# Shaping a nanobody against a winged helix-turn-helix protein

The target is a winged helix-turn-helix domain-containing protein from Halomonadaceae. The site combines strand residues with neighbouring loops, offering hydrophobic, polar and charged groups.

Target sequence: MTINSTDSASQRIRILARLKRGPVTTLELLQEENILRPGARICELREKGHDIRTHLQDVIDPWGRKHSRVALYYLPTGTNSTKGGV

Starting nanobody: QVQLVESGGGLVQAGGSLRLSCAASRRLSDIYAMAWFRQAPGKEREFVAKILLEIGYPTYGDSVKGRFTISRDKGKNTVYLQMDSLKPEDTAVYYCAANDDTYSGDRPEDYEYWGQGTQVTVSS

Predicted structure:
């Protein structure tokens, strides 16, 4: 398993695996998964048939700075396994 | 249209606990998010906590993180705020709010529906 790959297919694999563990913010994808364009990767996964939902929220980072309208990505409850690729 | 009714407010000593309830007039599956705000005298309404109802995902304001827990009971159409380790600074009127939109930030203007509020008083 390639954890820190920067190529798009490897990034999509990591995002999907992370989403199966629970919701994840755009900030977490950037900081913890080293994914520089998480919105583009989510768009690609949606095009491949994954039902990824977006919730917008304000987030306060560990330094006390507020980030407005940060995307939280999640898989809806009760969603069947998708046959979508990466 | 969503009607929201808060309950569970009261007087409690510092260090104590209290549980607020917010009953909704619609099924929680028909509501995007619910939140708690509070307003102390002479202050603006402050974000306390919110919950994304589809998956039960909570978010907390900094002043209550680690002490308060928001949760839901879809069977009773109710959202709860468990308040532990209460401080005199937590004294306020607590308001329940709800939103049908896909955005549920930490500002009062982000919410369409409001309850009448319930008083929480924490004595030292």
């Amino acid at each position: 398993m390639t954890i820190n790959s920067t190529d798009s297919a490897s990034q999509r694999i990591r995002i999907l695996a992370r989403l199966k563990r629970g919701p994840v913010t755009t900030l977490e994808l950037l900081q913890e998964e080293n994914i520089l364009r998480p919105g583009a990767r989510i768009c690609e996964l949606r095009e491949k048939g994954h039902d990824i939902r977006t919730h917008l929220q304000d987030v306060i980072d560990p330094w006390g700075r507020k980030h407005s309208r940060v995307a939280l990505y999640y898989l809806p409850t009760g969603t069947n396994s998708t046959k979508g690729g990466v | 249209q969503v009607q929201l009714v808060e309950s569970g407010g009261g007087l409690v000593q510092a260090g104590g606990s209290l549980r607020l309830s917010c009953a909704a007039s619609r099924r929680l599956s028909d509501i995007y998010a619910m939140a708690w705000f509070r307003q102390a005298p002479g202050k603006e309404r402050e974000f306390v906590a919110k919950i994304l109802l589809e998956i039960g995902y909570p978010t907390y304001g900094d002043s209550v993180k680690g002490r308060f827990t928001i949760s839901r009971d879809k069977g009773k159409n109710t959202v709860y705020l468990q308040m532990d380790s209460l401080k005199p600074e937590d004294t306020a009127v607590y308001y329940c709010a709800a939103n049908d939109d896909t955005y549920s930030g930490d500002r009062p203007e982000d919410y369409e529906y409001w309850g009448q509020g319930t008083q929480v008083t924490v004595s030292s």

Numbering runs sequentially along each chain, with no antibody scheme. All structures and outcomes are computed, and none has experimental support. Each trial mutates the nanobody and is compared with the working design, the best so far. Initially that is the starting nanobody, which has no reliably modelled pose.

## Trial 1: Tyr57 to Arg, Arg107 to Tyr

Do these CDR2 and CDR3 mutations make a better or worse binder?

Prediction: A worse binder. Aromatic and positive side chains trade places, but neither design docks convincingly, so contacts offer no explanation.

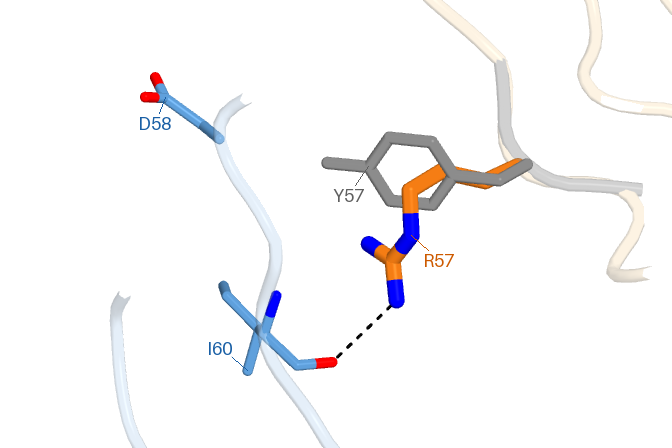
Tyr57 to Arg near target Asp58 and Ile60, with the old binder laid onto the new pose (old side chain gray, new orange, target blue). In every panel, a dashed line is a polar contact in that particular model; the text follows the consensus of the predictions, so the two can differ.

## Trial 2: Ile55 to Leu, Tyr57 to Leu

With these two leucines in CDR2, would binding suffer?

Prediction: Yes, binding would suffer. Both positions stay hydrophobic, and the pose remains too uncertain to say why.

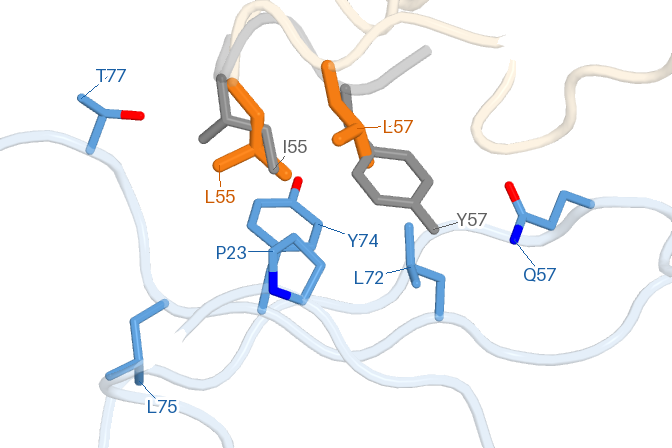
Ile55 to Leu and Tyr57 to Leu, with target Pro23, Leu72 and Tyr74.

## Trial 3: Ile55 to Val, Asp106 to Gln

Does this variant gain or lose affinity against the working design?

Prediction: It gains affinity. A credible pose emerges, with the smaller Val55 in CDR2 resting against target Pro23 and Tyr74. Gln106 in CDR3 grazes target Asp58, where an aspartate might be repelled. Either mutation could be responsible, and both carry forward.

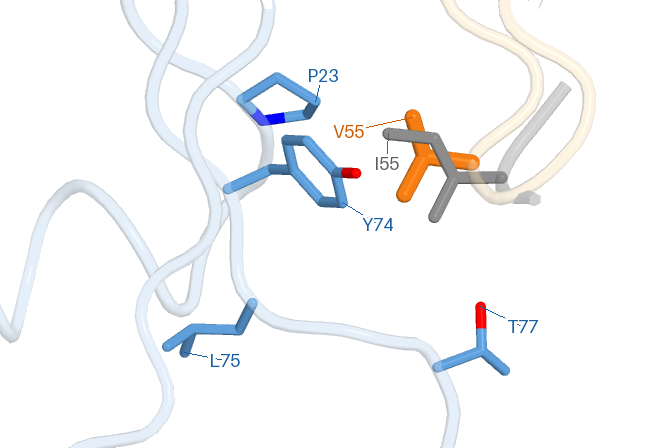
Ile55 to Val, with target Pro23 and Tyr74.

## Trial 4: Thr102 to Asp, Ser104 to Met

Is this CDR3 variant likely to gain or lose affinity?

Prediction: Likely to lose a great deal. Beforehand, Thr102 and Ser104 both hydrogen-bond through their backbones to target His55 and the Leu56 backbone, and the serine hydroxyl also bonds to His55. The variant has no dependable pose, perhaps because this network is disturbed.

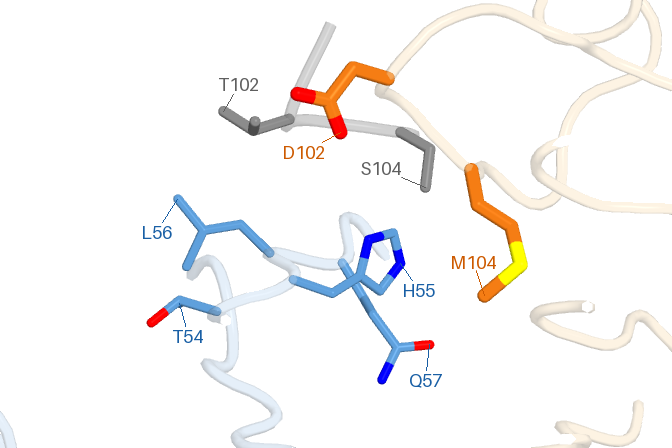
Thr102 to Asp and Ser104 to Met, with target His55, Leu56 and Gln57.

## Trial 5: Tyr103 to Arg, Ser104 to Met

Does this CDR3 pair reduce the nanobody's hold on the target?

Prediction: No, the hold becomes much firmer. Tyr103 lay against target Leu56, Gln57, Asp58 and Arg69, hydrogen-bonding to Asp58; Arg103 merely brushes His55. Met104 takes over the packing on Leu56, Gln57 and Arg69, a job suited to its long, flexible side chain. It keeps a backbone bond to His55 but loses serine's other bonds.

Elsewhere, nanobody Tyr32 and Lys50 gain hydrogen bonds to target His55, while Thr102 loses its backbone bonds and Glu54 leaves target Tyr74. Met104 also appeared in trial 4, so its value seems to depend on its neighbours. Both mutations carry forward.

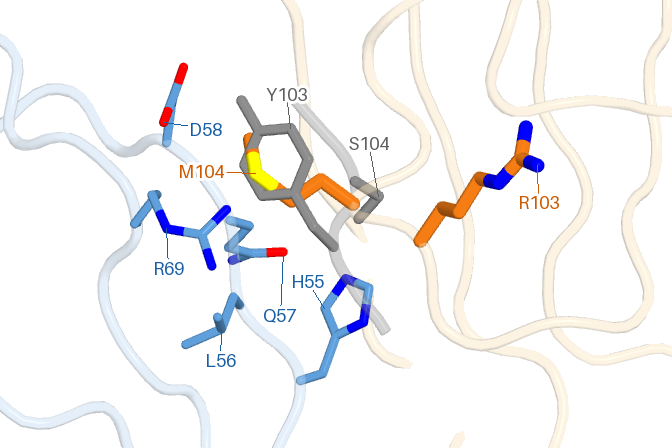
Tyr103 to Arg and Ser104 to Met, with target His55, Leu56, Gln57, Asp58 and Arg69.

## Trial 6: Arg107 to Lys, Pro108 to Glu

Consider these CDR3 mutations. Do they raise, lower or preserve binding?

Prediction: They lower it sharply. Neither position holds a lasting target contact before or after. Losing proline's rigidity may unsettle the loop, but contacts cannot show this.

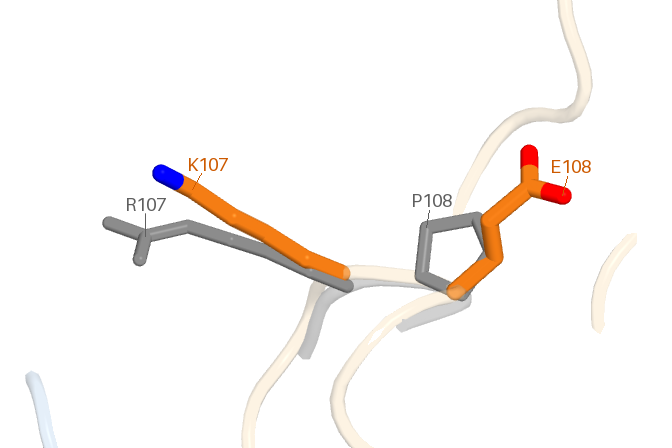
Arg107 to Lys and Pro108 to Glu, with the old binder laid onto the new pose and no target residue close enough to draw.

## Trial 7: Leu52 to Phe, Glu54 to Ala, Tyr57 to Ser

Do these CDR2 mutations make a better or worse binder?

Prediction: A far worse binder. In the working design, Leu52 packs against target His55, and Tyr57 against Pro23 and Leu72. Glu54 touches target Pro76 and hydrogen-bonds to Thr77. The variant no longer docks reliably, plausibly because two supporting side chains shrink while another grows.

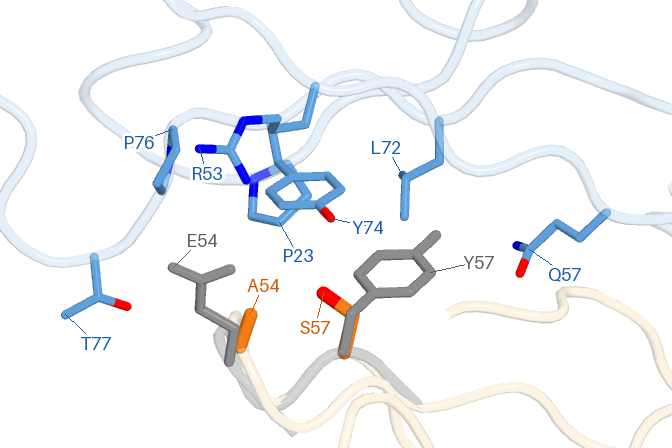
Glu54 to Ala and Tyr57 to Ser, laid onto the earlier pose, with target Pro23, Leu72, Pro76 and Thr77.

## Trial 8: Thr102 to Asp, Arg107 to Lys, Glu112 to Asp

With these CDR3 mutations, would binding suffer?

Prediction: No, binding would improve. Asp102, like threonine, only skims target His55, and positions 107 and 112 still have no steady partner, so contacts leave the gain unexplained. Asp102 and Lys107 each featured in a losing pair, suggesting that context matters; Glu108 becomes the likelier culprit in trial 6. All three mutations carry forward.

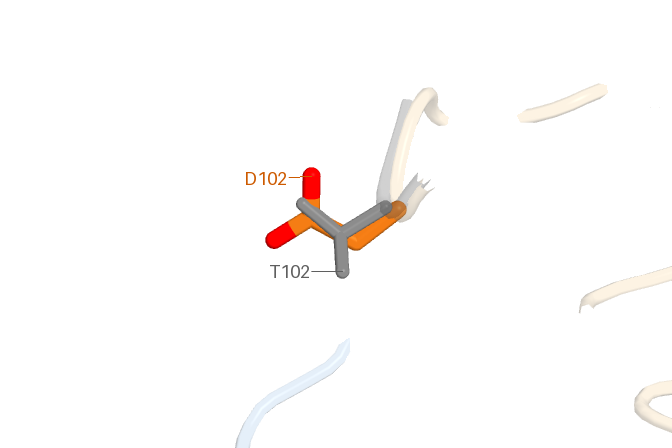
Thr102 to Asp, with no target residue close enough to draw.

## Trial 9: Tyr57 to Arg, Asp102 to Glu

Does this variant gain or lose affinity against the working design?

Prediction: It loses much of its affinity. Arginine's charge seems a poor substitute for the CDR2 ring lying on hydrophobic target Pro23 and Leu72. However, the acid near target His55 also lengthens, and no trustworthy pose remains to separate the effects.

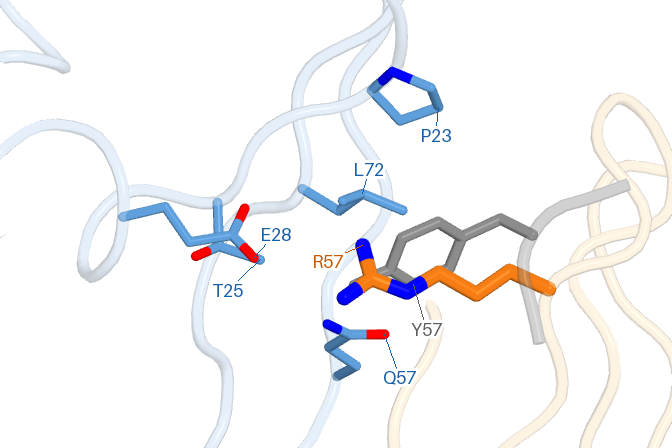
Tyr57 to Arg, with target Pro23 and Leu72.

## Trial 10: Tyr32 to Phe, Leu52 to Ile, Asp102 to Thr

Is this variant, altered in every CDR, likely to gain or lose affinity?

Prediction: Likely to lose heavily. All three original residues touch target His55, Asp102 only lightly. Phenylalanine lacks the hydroxyl that Tyr32 can use to hydrogen-bond there, and isoleucine branches differently from leucine. The pose becomes uncertain, suggesting a demanding fit around the histidine.

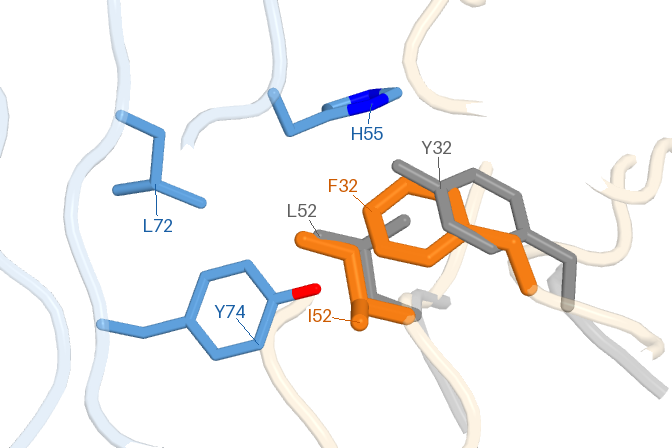
Tyr32 to Phe and Leu52 to Ile, with target His55, Leu72 and Tyr74.

## Trial 11: Glu54 to Gly, Asp102 to Ser, Arg103 to Leu

Do these CDR2 and CDR3 mutations reduce the hold?

Prediction: Yes, greatly. No reliable pose survives. Glycine removes the side chain that meets target Pro76 and the Thr77 backbone, and may loosen CDR2. Asp102 and Arg103 only brush target His55, though losing their charges could also matter.

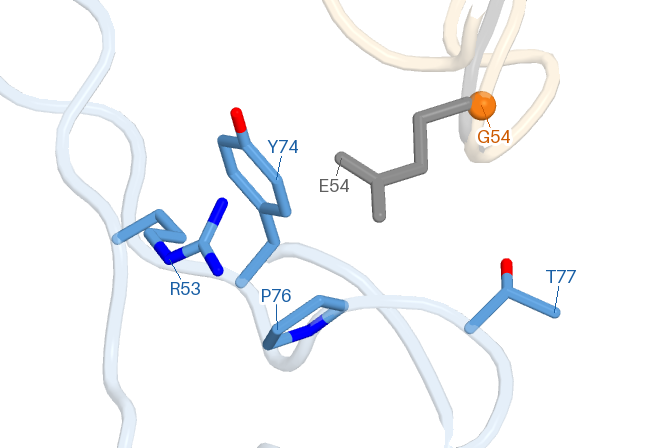
Glu54 to Gly, laid onto the earlier pose, with target Pro76 and Thr77.

## Trial 12: Tyr32 to Gln, Glu54 to Tyr, Tyr57 to Gln

Consider these CDR1 and CDR2 mutations. Do they raise, lower or preserve binding?

Prediction: They lower it steeply. Glutamines replace the rings against target His55, Pro23 and Leu72, while a bulky ring replaces the acid bonded to target Thr77. Docking becomes unreliable, and any of the three could be responsible.

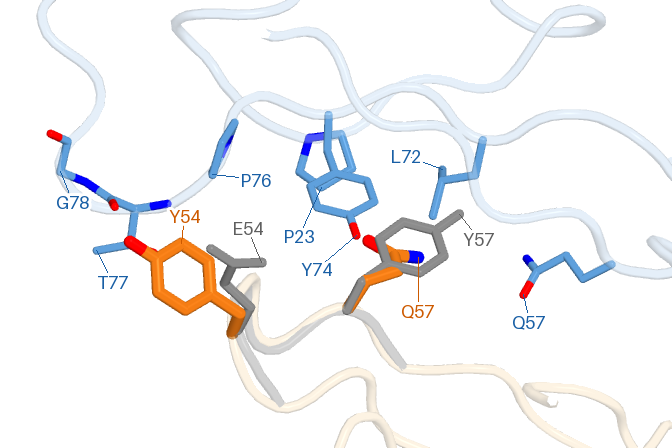
Glu54 to Tyr and Tyr57 to Gln, laid onto the earlier pose, with target Pro23, Leu72, Pro76 and Thr77.

## Trial 13: Val55 to Ile, Gln106 to Asp

Does restoring these starting residues make a better or worse binder?

Prediction: A far worse binder. Ile55 meets target Pro23 and Tyr74 just as valine does. Gln106, which packs against target Asp58 and hydrogen-bonds to its backbone, gives way to a negative charge beside that acid. Nanobody Lys50 also loses its bond to target Gln57. Repulsion is a plausible cause.

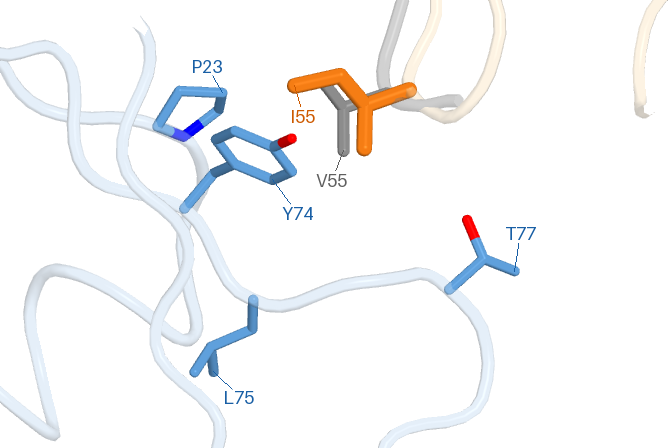
Val55 to Ile, with target Pro23 and Tyr74.

## Trial 14: Asn99 to Thr, Gln106 to Asp

With these CDR3 mutations, would binding suffer?

Prediction: Yes, binding would suffer. Position 99 has no steady target partner either way. Asp106 again faces target Asp58, and nanobody Lys50 again loses target Gln57. The repeated pattern implicates Asp106, although it is never tested alone.

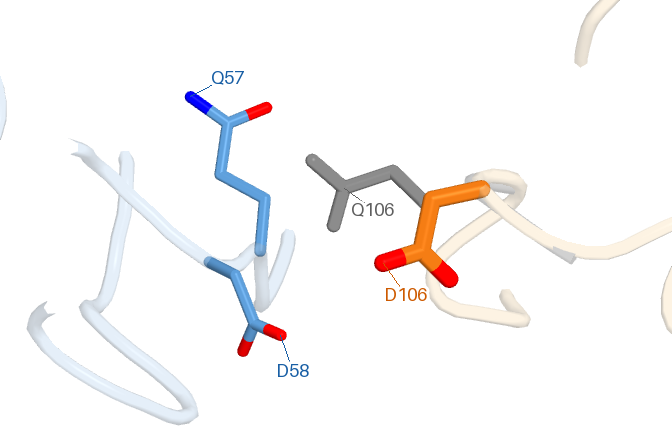
Gln106 to Asp, with target Gln57 and Asp58.

## Trial 15: Lys50 to Asn, Glu54 to Leu

Does this CDR2 variant gain or lose affinity against the working design?

Prediction: It loses substantial affinity. Lys50 hydrogen-bonds to target His55 and Gln57, a reach asparagine probably lacks. Leucine's side chain cannot reproduce Glu54's bond to the target Thr77 backbone. No convincing pose remains.

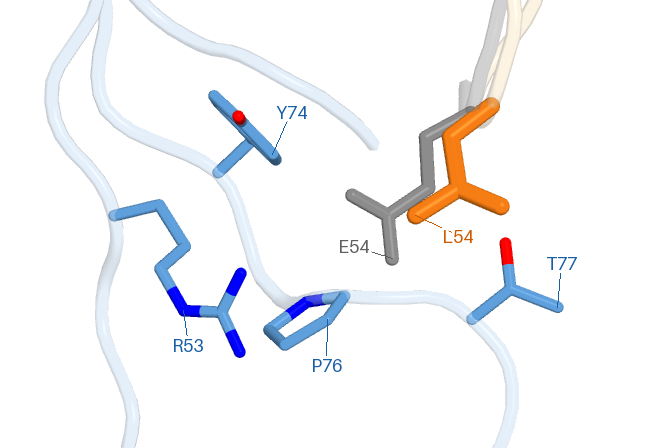
Glu54 to Leu, laid onto the earlier pose, with target Pro76 and Thr77.

## Trial 16: Thr59 to Val, Asp102 to Pro

Is this variant likely to gain or lose affinity?

Prediction: Likely to lose a great deal. In CDR2, valine keeps threonine's shape but lacks its hydroxyl, so a hydrogen bond to target Gln57 dwindles to a light touch. Pro102 loses contact with target His55 and may distort CDR3. Nanobody Lys50 also loses its bond to Gln57, and Met104 leaves target Leu56.

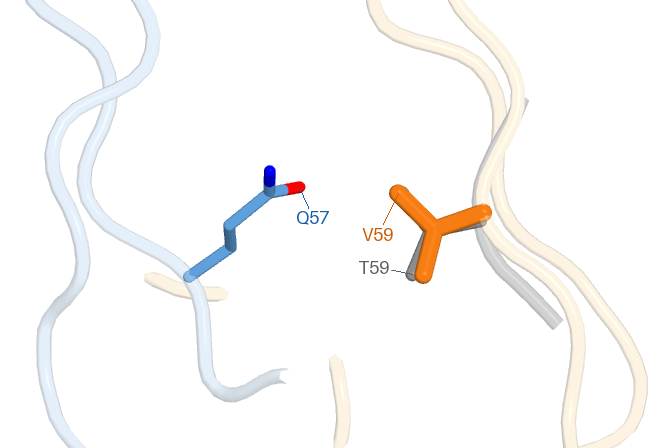
Thr59 to Val, with target Gln57.

## Trial 17: Lys50 to Thr, Leu52 to Thr

Do these CDR2 threonines reduce the hold?

Prediction: Yes, severely. The pose becomes uncertain. Threonine is probably too short to replace either Lys50's bonds to target His55 and Gln57 or Leu52's packing against His55.

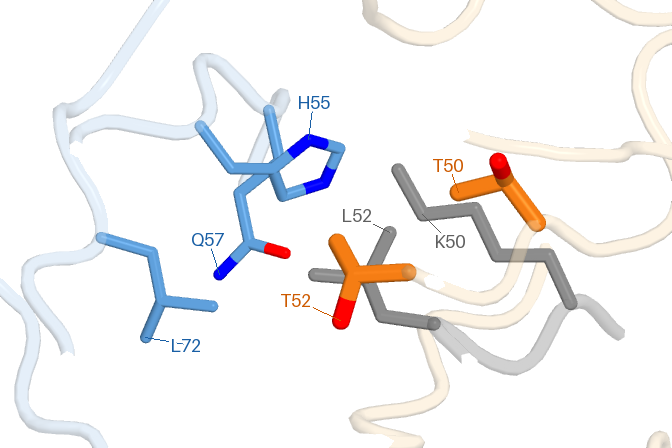
Lys50 to Thr and Leu52 to Thr, with target His55 and Gln57.

## What this target wants

The best design comes from trial 8 and includes the mutations from trials 3 and 5. It has a confidently modelled interface and is predicted to bind far better than the start.

Final nanobody: QVQLVESGGGLVQAGGSLRLSCAASRRLSDIYAMAWFRQAPGKEREFVAKILLEVGYPTYGDSVKGRFTISRDKGKNTVYLQMDSLKPEDTAVYYCAANDDDRMGQKPEDYDYWGQGTQVTVSS

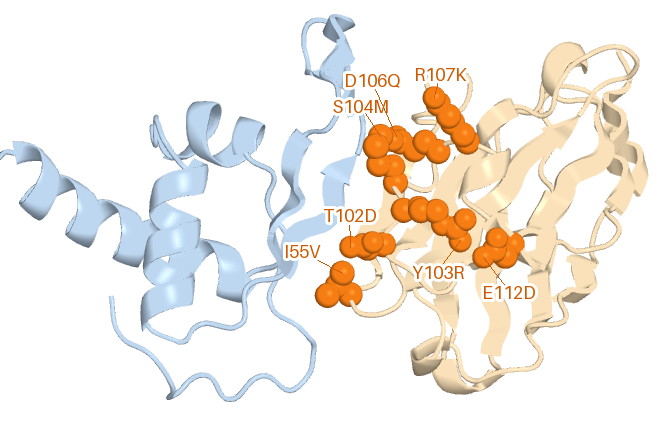
The final complex, with the target pale blue, the nanobody pale orange and side chains that differ from the start as orange spheres.

Because mutations came in groups, individual preferences are inferences. Around target His55 and Gln57, the predictions favor a hydrogen-bonding ring at nanobody position 32, a long donor at 50, leucine at 52 and a hydroxyl at 59.

They also favor packing by nanobody Val55 and Tyr57 on the patch of target Pro23, Leu72 and Tyr74, with Glu54 bonding to target Thr77. In CDR3, they favor flexible, hydrophobic Met104, accompanied by Arg103, along target Leu56 to Asp58, and a neutral amide at 106.

The predictions disfavor an acid facing target Asp58, shortened or nonpolar replacements for the hydrogen-bonding side chains, and loss of either tyrosine ring. Proline changes in CDR3 also warrant caution, even where no target contact is apparent.